Biochemist: How does an antibody grip a largely helical surface where acidic, basic and greasy side chains lie close together? That is the problem posed by our target, an Smr domain-containing protein from Bacteria candidate phyla.

The target sequence: MGRNSPESPTTADPNPHEIAALAAELGEAPELDLHEMHIDEALSALDHFINRCFLKGDEAVKIIHGRGTGKLKEAVMKYLQQQPELIAYARGSNAPGQQGGVTIAVLHSPHRA

The starting Fv: VH: EVQLQQSGAELVKPGASVKLSCTASGFTPTFYEMHWVKQRPEQGLEWIGRIINLILGAKYDPKFQGKATITADTSSNSAYLQLSSLTSEDTAVYYCSRWKKASGESYWGQGTLVTVSA VL: DIQMTQSPSSLSASLGGKVTITCKASQDIDEGLAWYQHKPGKGPRLLIHYASYLAPGIPSRFSGSGSGRDYSFSISNLEPEDIATYYCLQFYSGGTFGGGTKLEIK

Numbering is sequential along each chain. Binder residues will carry VH or VL, and unmarked residues are the target's.

Structural biologist: All the structures and binding outcomes here are computed, not measured. At the start, the VH loops reach Leu43, Asp47, Asn51, Gln82 and Glu85, while VL covers His48, Arg52 and Leu55. We compare each mutant with the parent, the best design so far.

Biochemist: What happens with VH Leu56→Val, VL Gly32→Ser and VL Tyr92→Ser?

Structural biologist: Predicted binding is reduced. VH Val56 keeps the contact with Leu43 and adds Asp40, and VL residue 32 still only grazes His48. But VL Ser92 lacks the ring that rested on His48, and as the pose shifts, VL Asp30 and VL Tyr50 also lose contacts there. A looser hold on that histidine may be the cost.

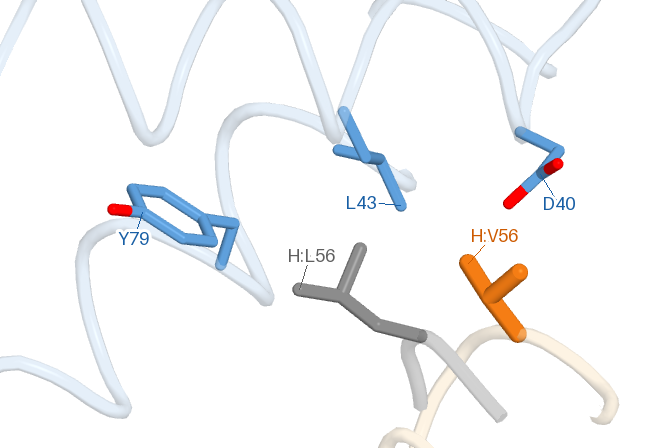
VH Leu56→Val near target Asp40, Leu43 and Tyr79, with the old side chain gray, the new one orange and the target's residues blue. The close-ups each come from a single predicted structure, whose polar contacts are dashed; some don't hold up in repeat predictions, and the text doesn't count them.

Biochemist: And VH Leu56→Phe, VH Ala102→Tyr and VL Gly32→Leu?

Structural biologist: The predicted effect is strongly negative, and no reliable pose emerges. In the parent, VH Ala102 touches Phe54 and hydrogen-bonds to Asn51 through its backbone, so a tyrosine may not fit. All three substitutions add bulk, though, and any could cause crowding.

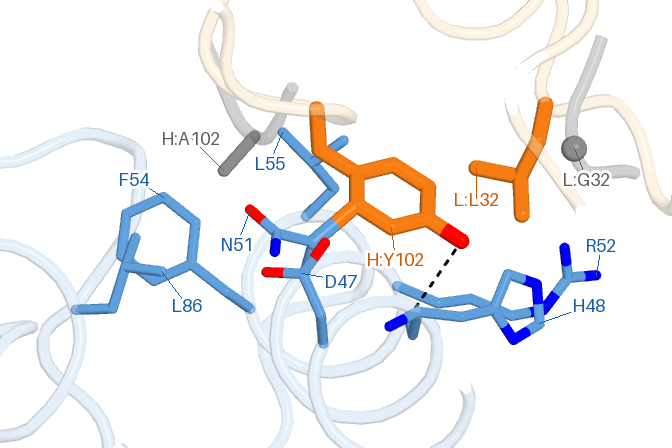
VH Ala102→Tyr and VL Gly32→Leu, with target His48, Asn51, Phe54 and Leu55.

Biochemist: What about VH Tyr32→Phe, VH Lys101→Tyr and VL Tyr50→Arg?

Structural biologist: That mutant is a far poorer predicted binder, with no trustworthy placement. VH Tyr32 only brushes Glu85, but the other two are central. Tyrosine cannot replace the salt bridge from VH Lys101 to Asp47, and VL Tyr50 in the parent spreads across His48, Asn51, Arg52 and Leu55.

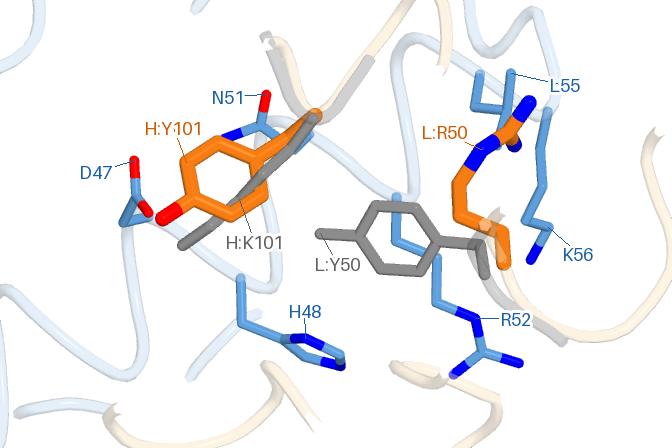
VL Tyr50→Arg and VH Lys101→Tyr, laid onto the parent's pose near target Asp47, His48, Asn51 and Arg52.

Biochemist: Suppose VL Tyr50→Arg comes with VH Arg50→Leu and VH Leu56→Pro.

Structural biologist: There is a large predicted loss, and the pose is uncertain. VH Arg50 has only a marginal contact with Ser44 in the parent, while proline may distort the loop that holds VH Leu56 against Leu43. In VL, a positive charge replaces a ring beside Arg52.

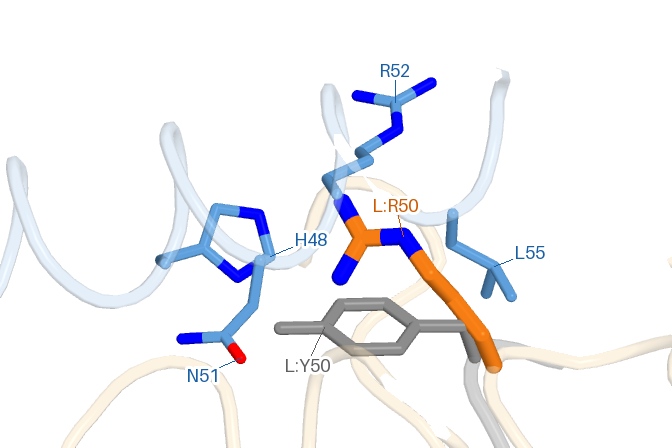
VL Tyr50→Arg, laid onto the parent's pose among target His48, Asn51, Arg52 and Leu55.

Biochemist: How do VL Tyr50→Lys and VL Tyr92→Val fare?

Structural biologist: The modelled interaction gets much weaker, with no dependable pose. Both tyrosines lie against His48 in the parent. Neither a flexible lysine nor a short valine offers a flat face, which may be what this patch needs.

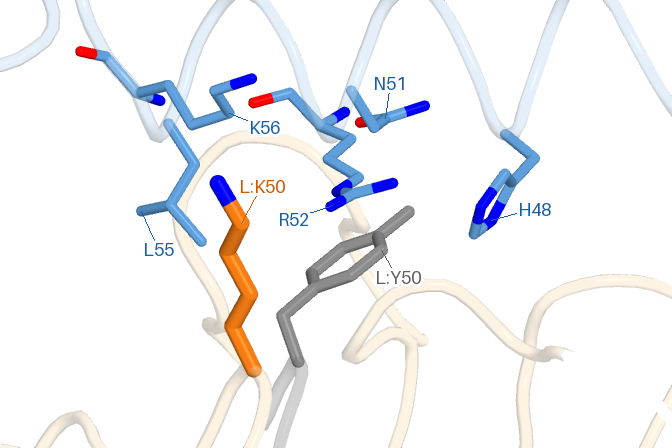
VL Tyr50→Lys, laid onto the parent's pose beside target His48, Asn51, Arg52 and Leu55.

Biochemist: What does VH Lys101→Arg do alone?

Structural biologist: Predicted binding is improved, and this becomes the parent. Arginine keeps the salt bridge to Asp47 and the contact with Asn51, and its broad guanidinium group may pair better with the carboxylate. The pose also shifts. VH Phe31 settles against Asp47 and Tyr79, and VH Leu54 meets Leu43, while VH Leu56 leaves Leu43 and VH Ile55 leaves Gln82.

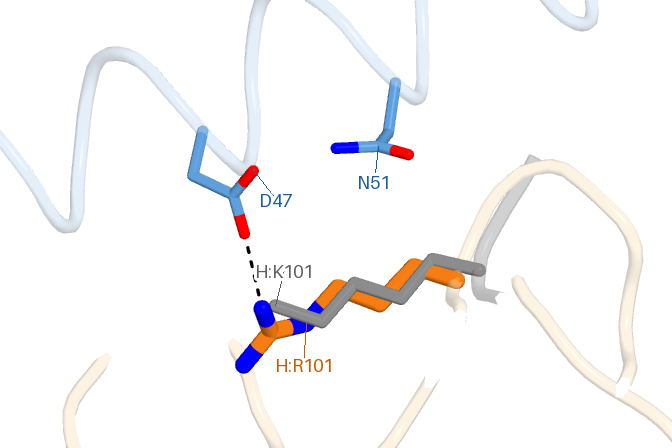
VH Lys101→Arg with target Asp47 and Asn51.

Biochemist: On that parent, what of VH Phe31→Ala, VH Ile55→Leu and VL Tyr53→Pro?

Structural biologist: Predicted binding is sharply reduced, and the complex cannot be placed with confidence. Alanine removes the ring lying against Asp47 and Tyr79, leucine reshapes the side chain touching Ile39 and Asp40, and proline takes away the ring on Leu55. Their separate costs are unknown.

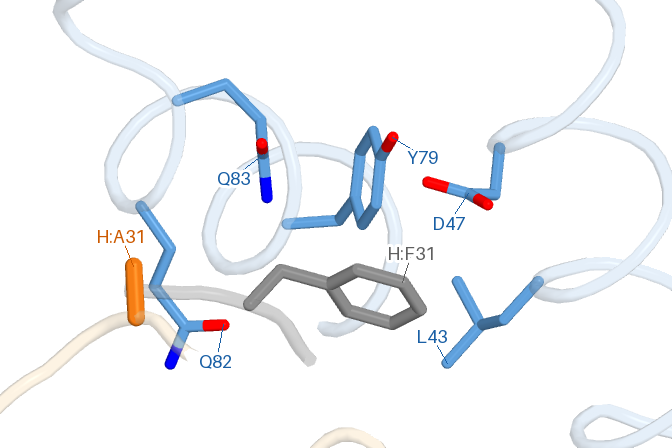
VH Phe31→Ala near target Asp47, Tyr79 and Gln82.

Biochemist: And VH Thr30→Glu, VL Gly32→Arg and VL Tyr92→Leu?

Structural biologist: The predicted effect is heavily negative. VH Glu30 sits near Glu85, and VL Arg32, though it reaches His48, lies near Arg52, so both probably meet repulsion. VL Leu92 only skims His48, and in the shifted pose VL Asp30 loses its hydrogen bonds to that residue.

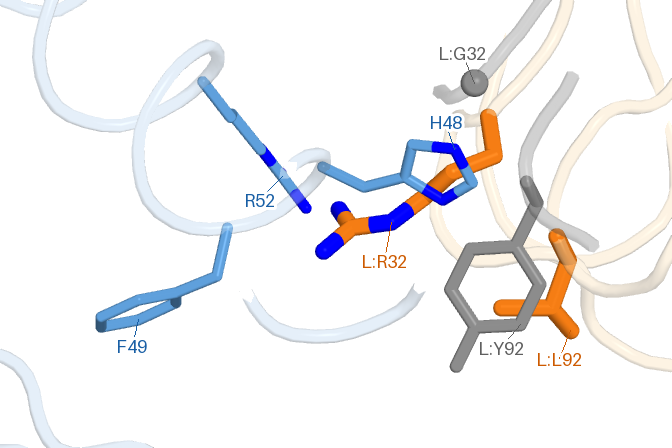
VL Gly32→Arg and VL Tyr92→Leu beside target His48, Phe49 and Arg52.

Biochemist: What comes of VH Gly57→Ala with VL Gly32→Ala?

Structural biologist: A predicted gain, and both are carried forward. VH Ala57 touches Asp40, where glycine had no lasting contact, while VL Ala32 remains at the edge of His48. VH Arg50 gains a salt bridge to Asp40, VH Arg101 fits against Asp47 and VH Phe31 reaches Gln83, although VL Asp30 loses its backbone hydrogen bond to His48. The methyl groups may also steady their loops, but neither can be credited alone.

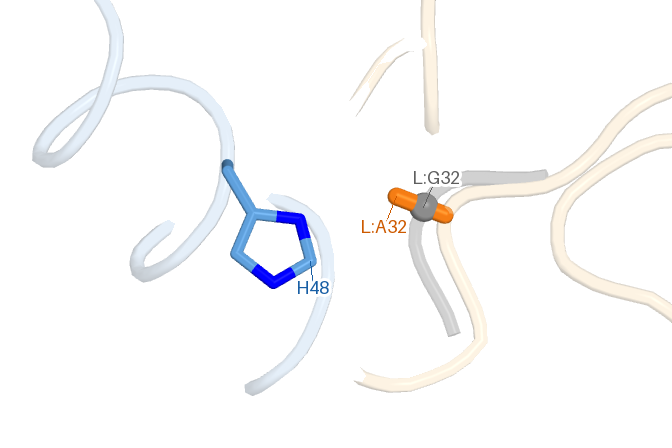
VL Gly32→Ala next to target His48.

Biochemist: How about VH Phe31→Leu, VH Arg50→Tyr and VH Leu54→Pro?

Structural biologist: This is a much poorer predicted binder, lacking a credible pose. It gives up the ring against Tyr79, the arginine that pairs with Asp40 and hydrogen-bonds to Ser44, and the leucine lying among Leu43, Lys78 and Tyr79. That probably undoes much of the VH grip.

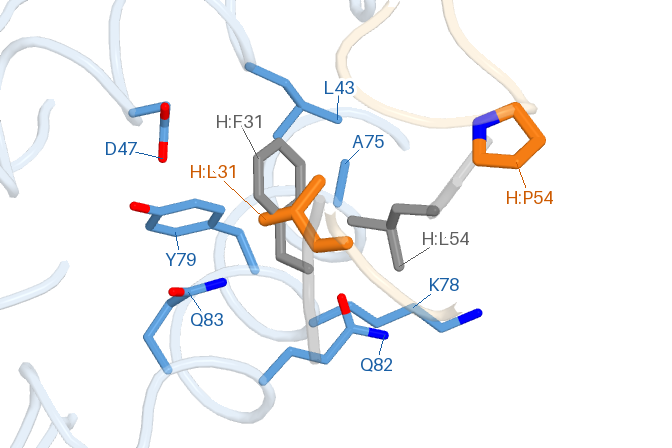
VH Phe31→Leu and VH Leu54→Pro, with target Leu43, Asp47, Lys78 and Tyr79.

Biochemist: And VH Arg101→His with VL Asp30→Met?

Structural biologist: The modelled interaction gets weaker. Histidine, shorter and mostly neutral, keeps Asn51 but loses the salt bridge to Asp47. Methionine makes no stable contact where VL Asp30 engaged His48 and paired with Arg52. VL Phe91 picks up His48 as VL Tyr50 lets go, but that apparently cannot make up for the lost charge pairs.

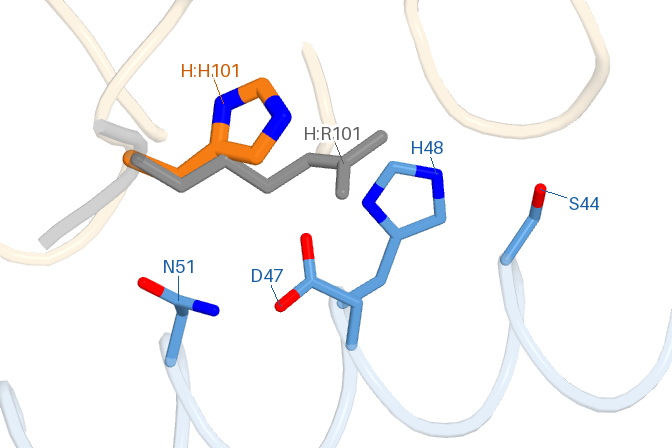
VH Arg101→His near target Asp47, His48 and Asn51.

Biochemist: What happens with VH Leu54→Met, VH Ala57→Ser and VL Phe91→Tyr?

Structural biologist: The predicted effect is positive, and all three enter the parent. The longer, flexible methionine keeps Leu43, Lys78 and Tyr79 and adds Ala75 and Gln82. Serine stays against Asp40 and now hydrogen-bonds to it. These additions plausibly outweigh the loss of hydrogen bonds to Ser44 and of the VH Phe31 contact with Gln83. VL residue 91 has no persistent contact before or after, so its role is unclear.

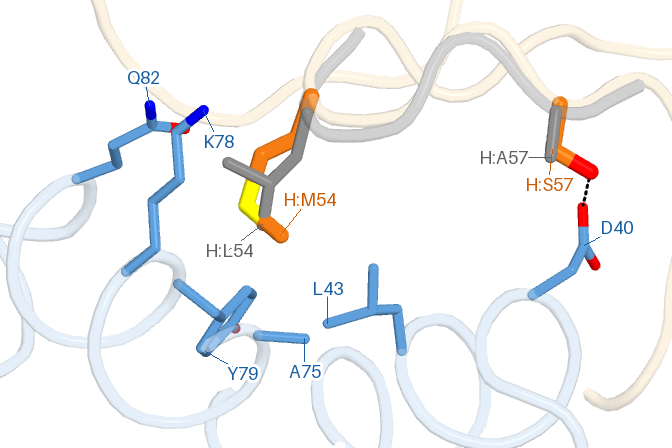
VH Leu54→Met and VH Ala57→Ser among target Asp40, Leu43, Ala75, Lys78, Tyr79 and Gln82.

Biochemist: What about VL Tyr50→Arg with VL Tyr92→Arg?

Structural biologist: There is a steep predicted loss. Both arginines still reach His48, but VL Arg50 keeps only its hydrogen bond there and loses Asn51. VH Arg101 also sits less snugly on Asp47, and VL Asp30 loses a backbone hydrogen bond to Arg52. I suspect both the missing rings and the added positive charge near Arg52.

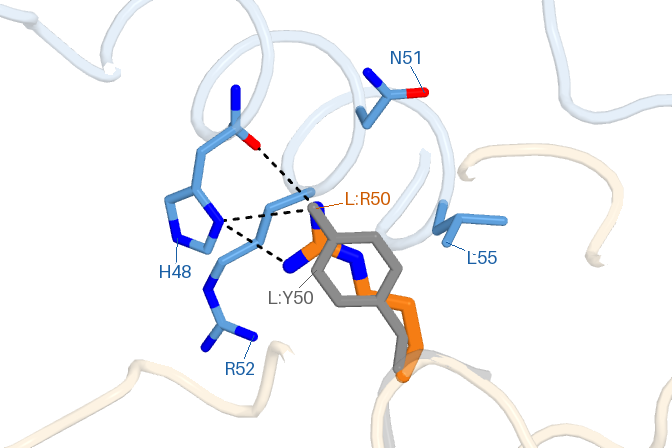
VL Tyr50→Arg with target His48, Asn51, Arg52 and Leu55.

Biochemist: And VH Thr30→Asp by itself?

Structural biologist: Predicted binding is essentially unchanged, so the parent keeps threonine. Either side chain only grazes Gln82 and Pro84. This rim position seems to tolerate a short acid, which may not reach toward Glu85 as glutamate did.

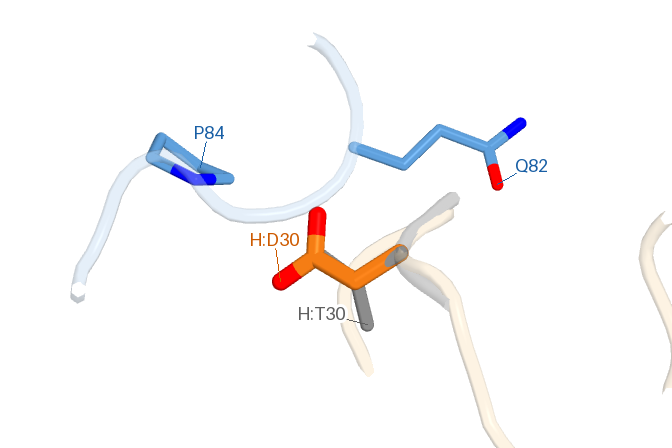
VH Thr30→Asp near target Gln82 and Pro84.

Biochemist: How do VH Ser57→His and VL Tyr50→Lys fare?

Structural biologist: The mutant is a far poorer predicted binder, and its placement is unreliable. Histidine may be too large for the spot where serine hydrogen-bonds to Asp40, and lysine again replaces the ring spanning His48 to Leu55. Either could account for it.

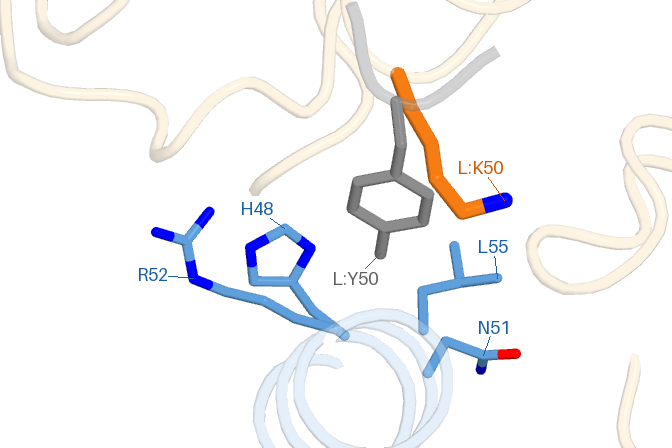
VL Tyr50→Lys, with target His48, Asn51, Arg52 and Leu55.

Biochemist: What of VH Ile52→Val, VH Ala58→Glu and VL Tyr50→Ile?

Structural biologist: Predicted binding is greatly reduced. The shorter VH Val52 only skims Asp40 and Leu43, where isoleucine fitted closely, and VH Glu58 brings an acid to the fringe of Asp40. VL Ile50 keeps Asn51 and Arg52 but loses His48 and Leu55, while VH Phe31 loses its backbone hydrogen bond to Gln82. Isoleucine is neutral, so the shared problem at VL position 50 may be the missing ring more than charge.

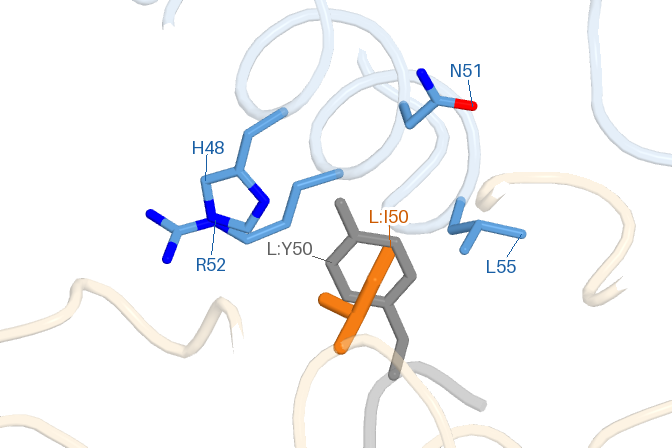
VL Tyr50→Ile beside target His48, Asn51, Arg52 and Leu55.

Biochemist: Which design comes out best overall?

Structural biologist: The one that differs from the start by VH Leu54→Met, VH Gly57→Ser, VH Lys101→Arg, VL Gly32→Ala and VL Phe91→Tyr. It is a far better predicted binder, and its interface is modelled with confidence.

Its sequence: VH: EVQLQQSGAELVKPGASVKLSCTASGFTPTFYEMHWVKQRPEQGLEWIGRIINMILSAKYDPKFQGKATITADTSSNSAYLQLSSLTSEDTAVYYCSRWKRASGESYWGQGTLVTVSA VL: DIQMTQSPSSLSASLGGKVTITCKASQDIDEALAWYQHKPGKGPRLLIHYASYLAPGIPSRFSGSGSGRDYSFSISNLEPEDIATYYCLQYYSGGTFGGGTKLEIK

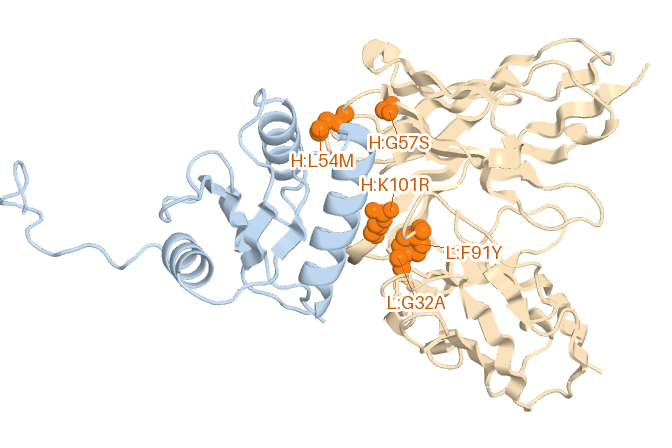
The final complex, with the target pale blue, the binder pale orange and the side chains that differ from the start as orange spheres.

Biochemist: So what does this target want from a binder?

Structural biologist: The predictions favor complementary charges with close nonpolar contact between them. Arginine at VH 101 pairs with Asp47, and its advantage over lysine is the only gain isolated to one substitution. Asp40 takes VH Arg50 and a small hydrogen-bond donor such as VH Ser57, while Arg52 takes VL Asp30 and VL Glu31.

Around Leu43 and Tyr79, they favor hydrophobic side chains: VH Phe31, VH Ile52, VH Met54 and VH Ile55. The stretch from His48 to Leu55 suits tyrosines at VL 50, 53 and 92. Every mutant lacking VL Tyr50 has much weaker predicted binding, though each has other substitutions too.

With the same caution, the predictions argue against bulk at VH 57, VH 102 and VL 32, prolines in the contacting loops, positive charge near Arg52, and a long acidic side chain near Glu85.